# Antibody recognition of Staphylococcus aureus SAHV_0999

The antibody Fv described here covers a mixed surface on the UPF0738 protein SAHV_0999: strands with accessible backbone groups, their adjoining loops, and helices bearing acidic and aromatic side chains. All structures and outcomes are computed predictions, untested by experiment.

Target: MRLYINEIKIKDDILYCYTEDSIKGLSEVGQMLVDSDNYAFAYTLDDGKAYAYLIFVQETWTMLHENTTKKIIINDELELTEFHQELTYILDNIKGNNNYGKEFVATVEETFDIE

Starting Fv: VH: QVQLVQSGAEVKKPGASVKVSCKAFGYTTNRFQDHWVRQAPGQGLEWVGWIMTFKDRTRYAQKFQGRVTMTRDTSISTAYMELSRLRSDDTAVYYCARGDLIILSSPFSWGQGTMVTVSS VL: DIQMTQSPSSVSASVGDRVTIACQASQYIDDFFNWYQQRPGKAPQLLIYKASSLNSGVPSRFSGSGSGTDFTLTINSLQPEDFATYYCQQSYAWESTFGGGTKLEIK

A model of the two together, with the target as the first chain:
Amino acid sequence: MRLYINEIKIKDDILYCYTEDSIKGLSEVGQMLVDSDNYAFAYTLDDGKAYAYLIFVQETWTMLHENTTKKIIINDELELTEFHQELTYILDNIKGNNNYGKEFVATVEETFDIE
Amino acid sequence: QVQLVQSGAEVKKPGASVKVSCKAFGYTTNRFQDHWVRQAPGQGLEWVGWIMTFKDRTRYAQKFQGRVTMTRDTSISTAYMELSRLRSDDTAVYYCARGDLIILSSPFSWGQGTMVTVSS
Amino acid sequence: DIQMTQSPSSVSASVGDRVTIACQASQYIDDFFNWYQQRPGKAPQLLIYKASSLNSGVPSRFSGSGSGTDFTLTINSLQPEDFATYYCQQSYAWESTFGGGTKLEIK
């Protein structure tokens, strides 16, 4: 199941991220995966039986890059405790790695100020 | 270039245990979900469970809960599946299959299989 | 768990034919769905992942389609090396499940 983040609000030291889908019964698994075909990052949740993915599309990336020290809370109820370390790991793995596709890599590097 | 190599065939009596190994070669990262899948003679594929290579997380099919234990030794890039209280209907080829936990919906890589025969 | 119902259970076809194999999930699984080819005595080999993406090295005569609950594998212009059993798989749930298989026999 894919749960798209469609709104981000900043308040104090928190990024409040919202999806229109219910996240009731979901807990974090904490792995972030790359969906290079759709220019998105997927943060893994589950309900004890199946995976659910919080989808951070390209339109969210600038906000994420500008707020690396802020807590991430989904729908006012779930903190993503592994988010920033996972994003850092994924960005390091994408850097200069054209196996993801040259256009995707260039876009990530530009957006996240990666040399 | 990447490869999963499993331990050799085993013959066991009912009530015994078996431990199958799956060694990974040629991988440059360590973020995987190693699945175990079995196939009884003339039958289809049956999922047994998975273990993560970089976190202490496992999941087992309900059918095997209480009889299967999956472990790993990261120093030698090897995953293990142990099945206890064996019975004749556990006779199967046991495969390890590796899923990438960096790329969403990535394909599995498969080991060559290990035949486990349980007979009186 | 999620049941995968595969049809037909076997099919006989001639070289050059177009063959379709169907797989239905017992619930919505989006595109977390794969197709495998298994030759006798060998491990399964991935053909299609994410319902429609061709695995590296798979000939273009193979194609996959569908999402949600209904999925199809199509082989255009069947070749002698396509003699095998084909399995569908869902990767939506933690308990991954497979279809019962389709044995393709070349006439």
């Amino acid at each position: 199941m894919r749960l798209y983040i469609n709104e981000i609000k900043i308040k104090d030291d928190i990024l409040y991220c919202y999806t229109e889908d219910s996240i009731k019964g979901l807990s974090e698994v904490g792995q972030m995966l790359v969906d290079s075909d759709n220019y998105a990052f997927a943060y893994t949740l589950d309900d004890g039986k199946a995976y659910a993915y919080l989808i951070f599309v390209q339109e969210t990336w600038t906000m994420l890059h500008e707020n690396t020290t802020k807590k991430i809370i989904i729908n006012d109820e779930l903190e993503l405790t592994e988010f920033h370390q996972e994003l850092t790991y994924i960005l390091d793995n994408i850097k200069g790695n054209n196996n993801y596709g040259k256009e995707f890599v260039a876009t990530v590097e530009e957006t996240f100020d990666i040399e | 270039q990447v490869q999963l190599v499993q331990s050799g065939a085993e013959v066991k009596k009912p009530g015994a245990s078996v431990k199958v190994s799956c060694k990974a070669f040629g991988y440059t990262t360590n973020r995987f979900q190693d699945h175990w899948v079995r196939q009884a003679p003339g039958q289809g594929l049956e999922w047994v469970g998975w273990i993560m290579t970089f976190k202490d997380r496992t999941r087992y099919a309900q059918k095997f809960q209480g009889r299967v234990t999956m472990t790993r030794d990261t120093s030698i890039s090897t995953a293990y599946m142990e099945l206890s209280r064996l019975r004749s209907d556990d006779t199967a080829v046991y495969y390890c299959a590796r899923g990438d936990l960096i790329i969403l919906s990535s394909p599995f890589s498969w080991g060559q299989g290990t035949m486990v025969t349980v007979s009186s | 768990d999620i049941q995968m119902t595969q049809s037909p259970s076997s099919v006989s076809a001639s070289v050059g034919d177009r063959v379709t194999i169907a797989c239905q999930a017992s619930q919505y699984i989006d595109d977390f769905f794969n197709w495998y080819q298994q030759r006798p005595g060998k491990a399964p080999q991935l053909l299609i992942y994410k319902a429609s993406s061709l695995n590296s090295g798979v000939p273009s005569r193979f194609s996959g389609s569908g999402s949600g609950t209904d999925f199809t594998l199509t082989i255009n212009s069947l070749q002698p090396e396509d003699f095998a059993t084909y399995y569908c798989q869902q990767s939506y749930a933690w308990e991954s499940t497979f279809g019962g298989g389709t044995k393709l026999e070349i006439k």

Numbering is sequential along each chain. Antibody residues are marked VH or VL; unmarked residues belong to the target. Each design is compared with the parent sequence, the best so far.

## VH Asn30→Thr, Met52→Leu, Ile102→Leu; VL Ala93→Ser

For these changes, the predicted verdict is probably unfavorable. In CDR-H3, VH Leu102 preserves isoleucine's backbone hydrogen bond to Val34 and packing against Tyr89 and Asn93. VH Thr30 gains a hydrogen bond to Tyr89, but VH Phe54 leaves Gln31 and VH Ile103 leaves Tyr100, perhaps outweighing it.

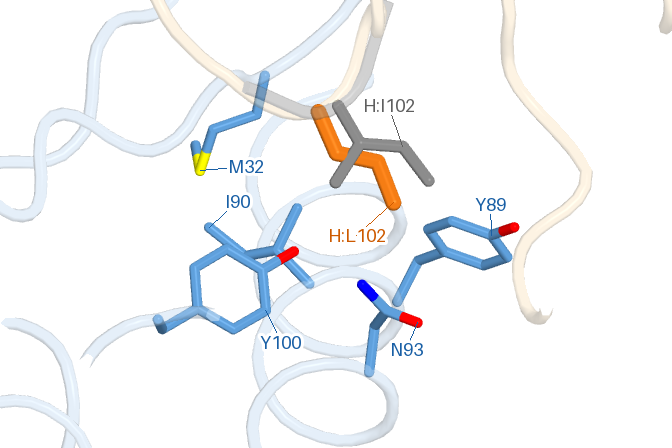
VH Ile102→Leu near Tyr89 and Asn93, with the old side chain gray, the new orange and target residues blue. Only one of the repeated predictions is pictured each time, with dashes for its possible hydrogen bonds; the text counts only contacts that most of the models share.

## VL Phe32→Gln, Trp94→Val

This variant is expected to bind far less tightly than the parent sequence. In CDR-L1, glutamine only grazes Arg2 and Tyr53, where phenylalanine packs. In CDR-L3, valine keeps most of tryptophan's contacts but misses Gly48. The loss of broad aromatic surfaces is a plausible cause.

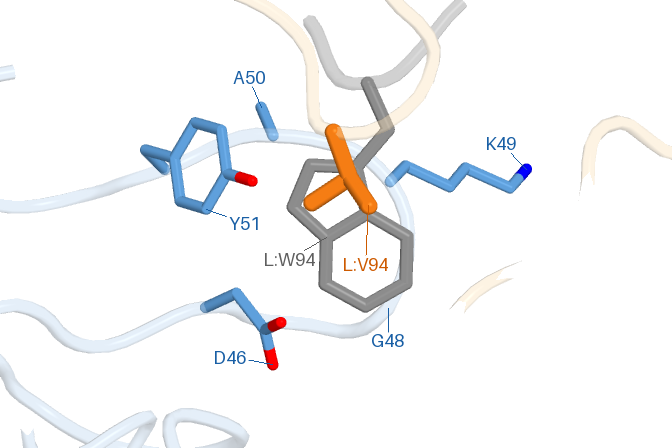
VL Trp94→Val beside Asp46, Gly48, Lys49 and Tyr51.

## VH Asn30→Asp, Leu101→Ala; VL Glu95→Leu, Ser96→Val

These changes strengthen predicted binding and are carried forward. In CDR-H1, VH Asp30 hydrogen-bonds to Tyr89, where asparagine has no stable partner. VH Ala101 gains a backbone hydrogen bond to Gln31, possibly because a smaller side chain permits closer approach. Neither new VL residue engages the target, and individual contributions remain unresolved.

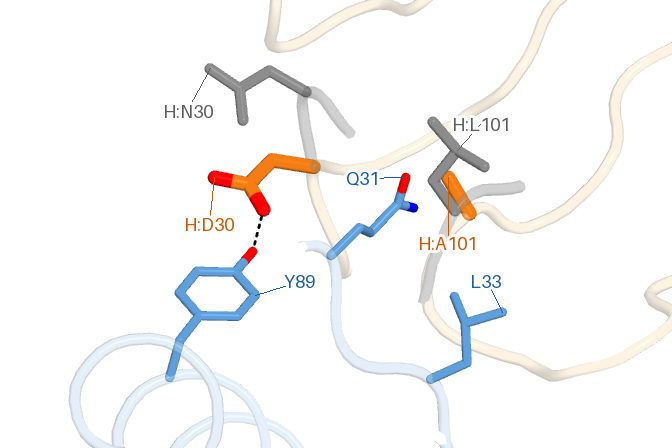
VH Leu101→Ala and Asn30→Asp with Gln31, Leu33 and Tyr89.

## VL Asp30→Gln, Phe32→Trp

Following these changes, modelled binding is essentially unaltered, and the parent sequence stays. VL Gln30 replaces a salt bridge to Arg2 with a hydrogen bond, while VL Trp32 retains packing against Arg2 and Tyr53. A larger aromatic ring appears acceptable here.

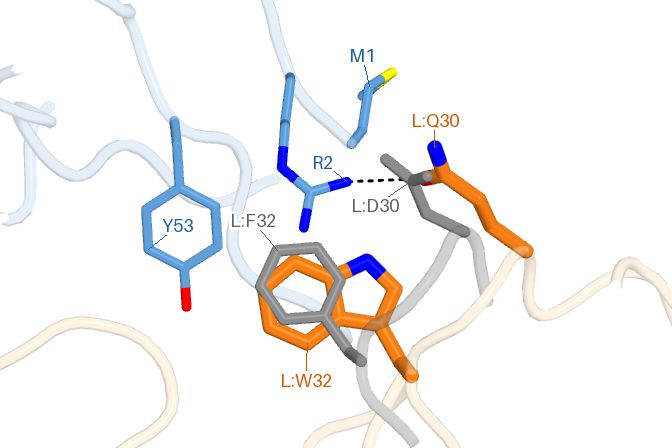
VL Phe32→Trp and Asp30→Gln with Met1, Arg2 and Tyr53.

## VH Leu104→Trp; VL Asp30→Trp, Ala93→Leu, Trp94→His

Predicted affinity is sharply down. In the parent sequence, VH Leu104 lies against Leu33, Asp35 and Tyr53, VL Asp30 pairs with Arg2, and VL Trp94 covers the Lys49 loop. Crowding and lost charge pairing are possible, but the variant cannot be placed reliably, so its contacts offer no explanation.

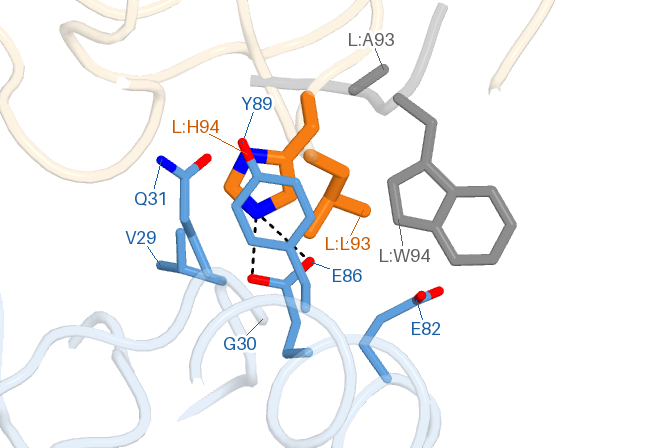
VL Trp94→His and Ala93→Leu, with the old binder overlaid on the new pose near Gln31, Glu86 and Tyr89.

## VL Phe32→Trp, Trp94→Asn

The computed verdict on this pair is unfavorable. VL Asn94 still touches Tyr51 but gives up packing against Asp46, Lys49 and Ala50, along with the backbone bond to Lys49. Since VL Trp32 keeps its contacts and is tolerated in an earlier design, the small, polar asparagine is the likelier cause.

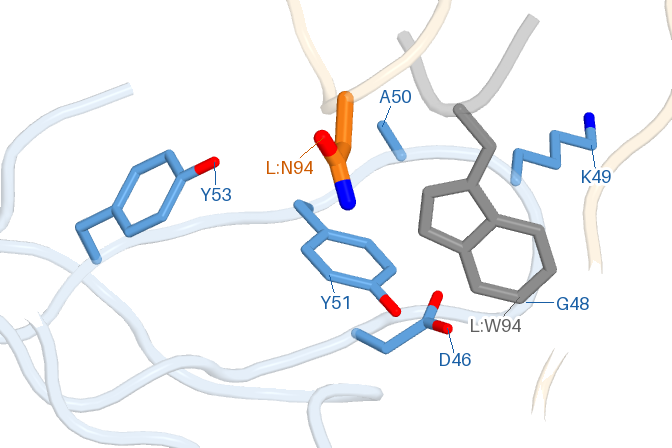
VL Trp94→Asn beside Asp46, Lys49, Ala50 and Tyr51.

## VH Ile102→Leu; VL Tyr92→His

This design is expected to bind about as tightly as the parent sequence, which is retained. VH Leu102 keeps the Val34 and Tyr89 contacts and adds Asn93. In CDR-L3, VL His92 loses Met1 but holds Ala50 and bonds to the Tyr51 backbone, suggesting that another flat ring can replace tyrosine.

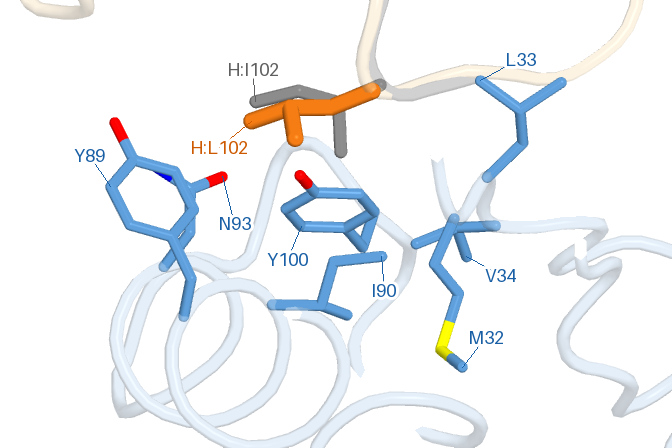
VH Ile102→Leu among Val34, Tyr89 and Asn93.

## VH Arg31→Tyr; VL Tyr92→Ile

Together these changes greatly weaken predicted binding. VH Tyr31 rests against Asn93, abandoning arginine's salt bridge to Glu86 and contact with Tyr89. VL Ile92 engages Tyr51 instead of Met1 and Ala50. Either the lost charge or the lost VL ring could be responsible.

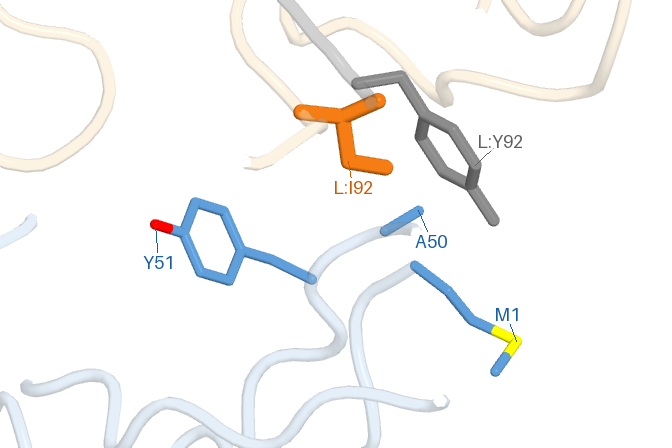
VL Tyr92→Ile beside Met1, Ala50 and Tyr51.

## VH Asp30→Trp, Ile102→Ser

After these changes, computed binding is reduced. VH Trp30 merely brushes Tyr89, losing aspartate's hydrogen bond. VH Ser102 keeps the backbone bond to Val34 but lacks isoleucine's packing against Tyr89. Both seem to loosen the hold on this helical tyrosine.

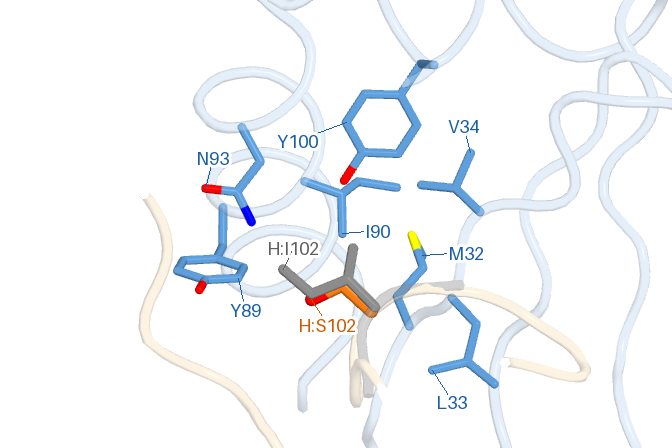
VH Ile102→Ser near Val34, Tyr89 and Ile90.

## VH Met52→Gln, Phe108→Met

Predicted affinity is up, and both changes enter the parent sequence. In CDR-H2, VH Gln52 skims Gln31, as methionine does, and also Tyr51; VH position 108 makes no lasting contact with either residue. Direct contacts therefore explain little, although new packing of VH Phe54 against Val29 and Gly30, and of VH Asp30 against Tyr89, suggests that the loops settle differently.

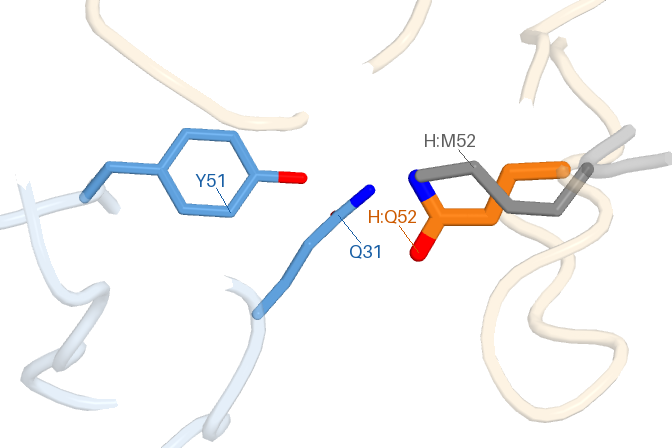
VH Met52→Gln near Gln31 and Tyr51.

## VH Asp30→Met, Arg31→His, Leu104→Trp; VL Tyr92→Met

Here the modelled verdict is strongly unfavorable. The changes replace partners of Tyr89, Glu86, Leu33 and Met1, and no dependable binding geometry emerges. Both designs containing VH Trp104 share this fate, hinting that the leucine site cannot accommodate an indole, though neither isolates that change.

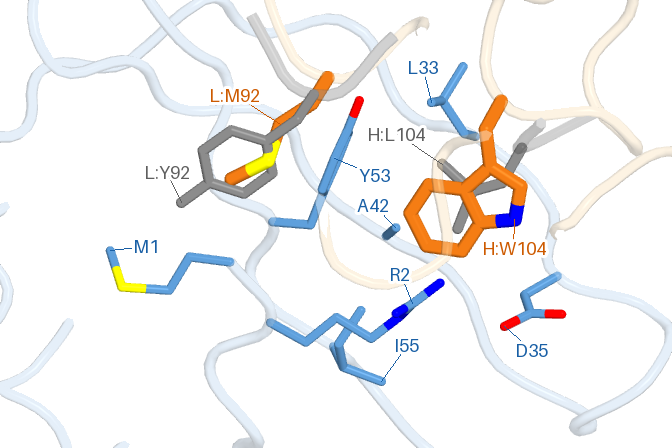
VH Leu104→Trp and VL Tyr92→Met with Met1, Leu33, Asp35 and Tyr53.

## VH Lys55→Tyr, Arg57→Phe; VL Phe32→Gln, Tyr92→Leu

Taken as a whole, this variant is predicted to bind far less tightly. VH Tyr55 adds packing and a hydrogen bond to Glu86, while VH Phe57 finds no partner. However, VL Gln32 scarcely reaches Arg2 and Tyr53, and VL Leu92 releases Met1 and Ala50. The new CDR-H2 contacts apparently cannot compensate for the missing VL rings.

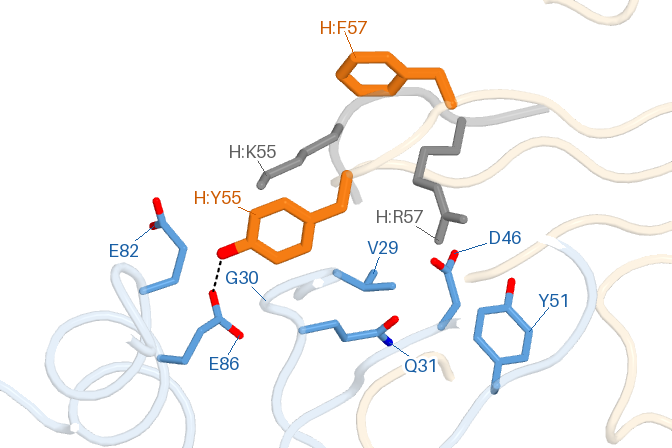
VH Lys55→Tyr and Arg57→Phe with Val29, Gln31, Glu82 and Glu86.

## VL Asp31→Gln, Phe32→Ile

This pair severely weakens modelled binding. VL Gln31 forfeits the salt bridge to Arg2, VL Ile32 no longer lies against Arg2 or Tyr53, and the unchanged VL Asp30 loses its bridge too. Arg2 seems best held by carboxylates beside an aromatic face, which complement its flat, positive guanidinium group.

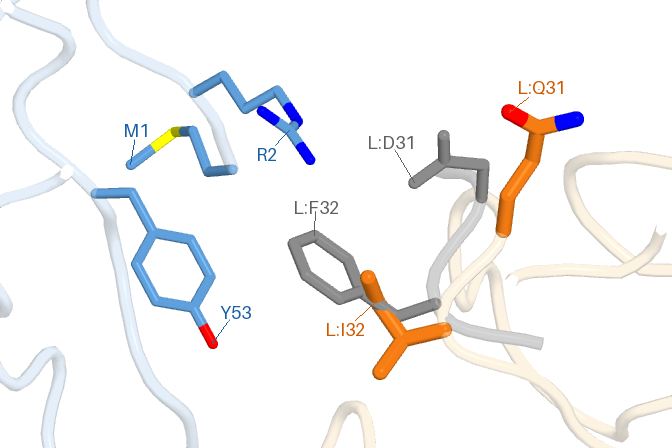
VL Phe32→Ile and Asp31→Gln with Met1, Arg2 and Tyr53.

## VH Gly99→Thr, Asp100→Asn, Ile102→Asn

With these CDR-H3 changes, predicted binding is enhanced, and the design becomes the parent sequence. VH Asn102 retains the Val34 backbone bond and Tyr89 packing, trades Asn93 for Ile90, and adds a hydrogen bond to Tyr89. A compact amide may suit this partly polar site. VH positions 99 and 100 stay clear of stable target contact but could contribute through loop shape or charge.

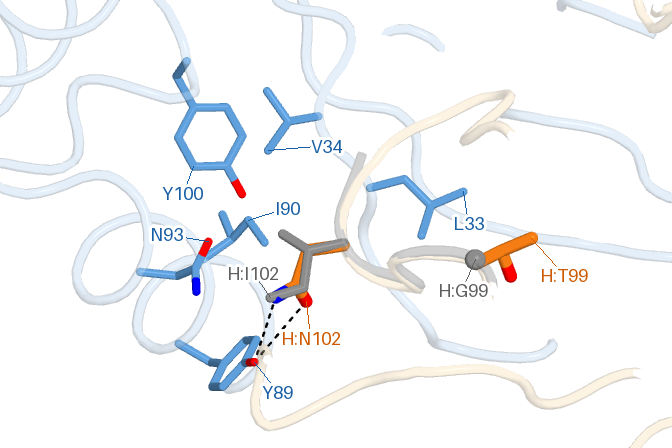
VH Ile102→Asn and Gly99→Thr with Val34, Tyr89 and Ile90.

## VH Tyr27→Ser, Asn102→Gln

Computed affinity drops steeply. Longer by one methylene, VH Gln102 hydrogen-bonds to Tyr100 instead of Tyr89 and loses Ile90, while VH Ile103 slips off Tyr100. Amide reach may matter, but VH Ser27 also loses glancing contacts with Asn97 and Asn99 and might unsettle CDR-H1.

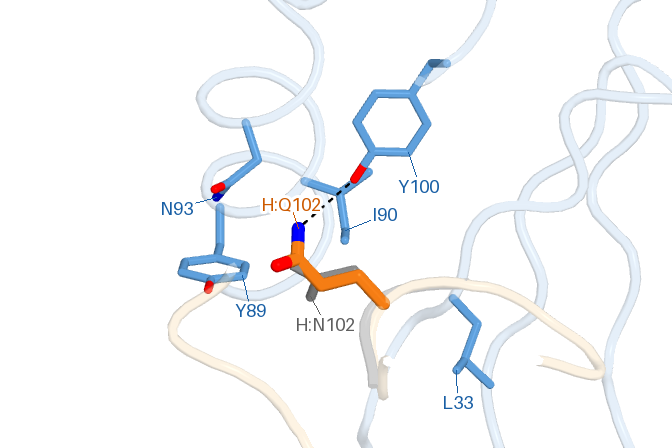
VH Asn102→Gln among Tyr89, Ile90 and Tyr100.

## VH Thr29→Phe, Asn102→Leu

The predicted verdict on these changes is unfavorable. VH Leu102 packs against Tyr89, Ile90 and Asn93, but its side chain cannot hydrogen-bond. VH Phe29 loses threonine's faint contact with Asn93, and neighboring VH Asp30 releases Tyr89. Losing the polar bonds to Tyr89 plausibly outweighs the added packing.

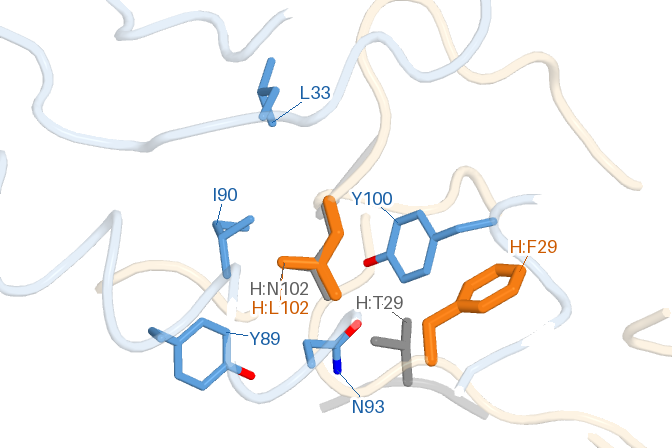
VH Asn102→Leu and Thr29→Phe with Tyr89, Ile90 and Asn93.

## VH Arg31→Tyr, Asn102→Ser

This variant is expected to bind much less tightly than the parent sequence. VH Ser102 turns from Tyr89 and Ile90 to Tyr100. VH Tyr31 hydrogen-bonds to Tyr89 but sacrifices the Glu86 salt bridge. Both designs with this tyrosine fare very poorly, suggesting that arginine's charge matters.

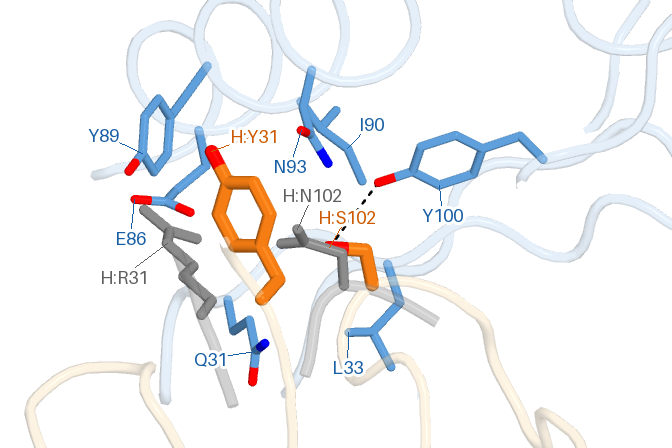
VH Asn102→Ser and Arg31→Tyr with Glu86, Tyr89 and Tyr100.

## What the target favors

The best design combines VH Asn30→Asp, Met52→Gln, Gly99→Thr, Asp100→Asn, Leu101→Ala, Ile102→Asn and Phe108→Met with VL Glu95→Leu and Ser96→Val. Its interface is confidently modelled, and its predicted binding is far better than that of the starting Fv.

Final Fv: VH: QVQLVQSGAEVKKPGASVKVSCKAFGYTTDRFQDHWVRQAPGQGLEWVGWIQTFKDRTRYAQKFQGRVTMTRDTSISTAYMELSRLRSDDTAVYYCARTNANILSSPMSWGQGTMVTVSS VL: DIQMTQSPSSVSASVGDRVTIACQASQYIDDFFNWYQQRPGKAPQLLIYKASSLNSGVPSRFSGSGSGTDFTLTINSLQPEDFATYYCQQSYAWLVTFGGGTKLEIK

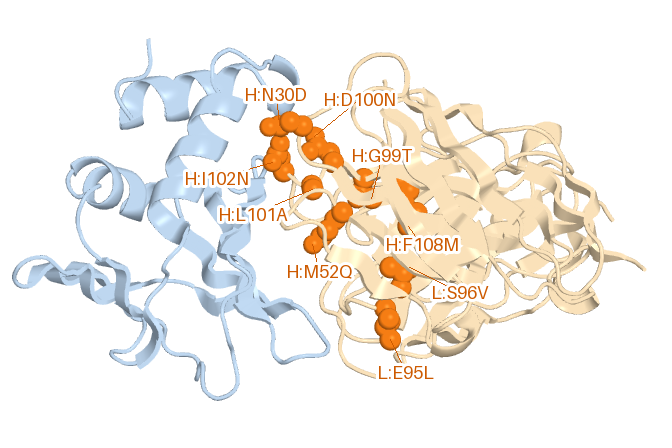
The final complex, with the target pale blue, the binder pale orange and side chains that differ from the start as orange spheres.

Because the changes come in groups, preferences at single positions are inferences. Along the helices, the predictions favor a positive VH Arg31 opposite Glu86 and short hydrogen-bonding side chains, VH Asp30 and VH Asn102, around Tyr89. On the strands, they favor a small VH Ala101 and an aliphatic VH Leu104, with the CDR-H3 backbone bonded to Val34.

In VL, they favor acidic residues near Arg2, although glutamine is tolerated at VL position 30. Rings appear to carry the packing: phenylalanine or tryptophan at VL 32, tyrosine or histidine at VL 92, and tryptophan at VL 94. The predictions argue against replacing these rings with aliphatic or amide side chains, removing the charge at VH 31, placing serine or glutamine at VH 102, or enlarging VH Leu104 to tryptophan.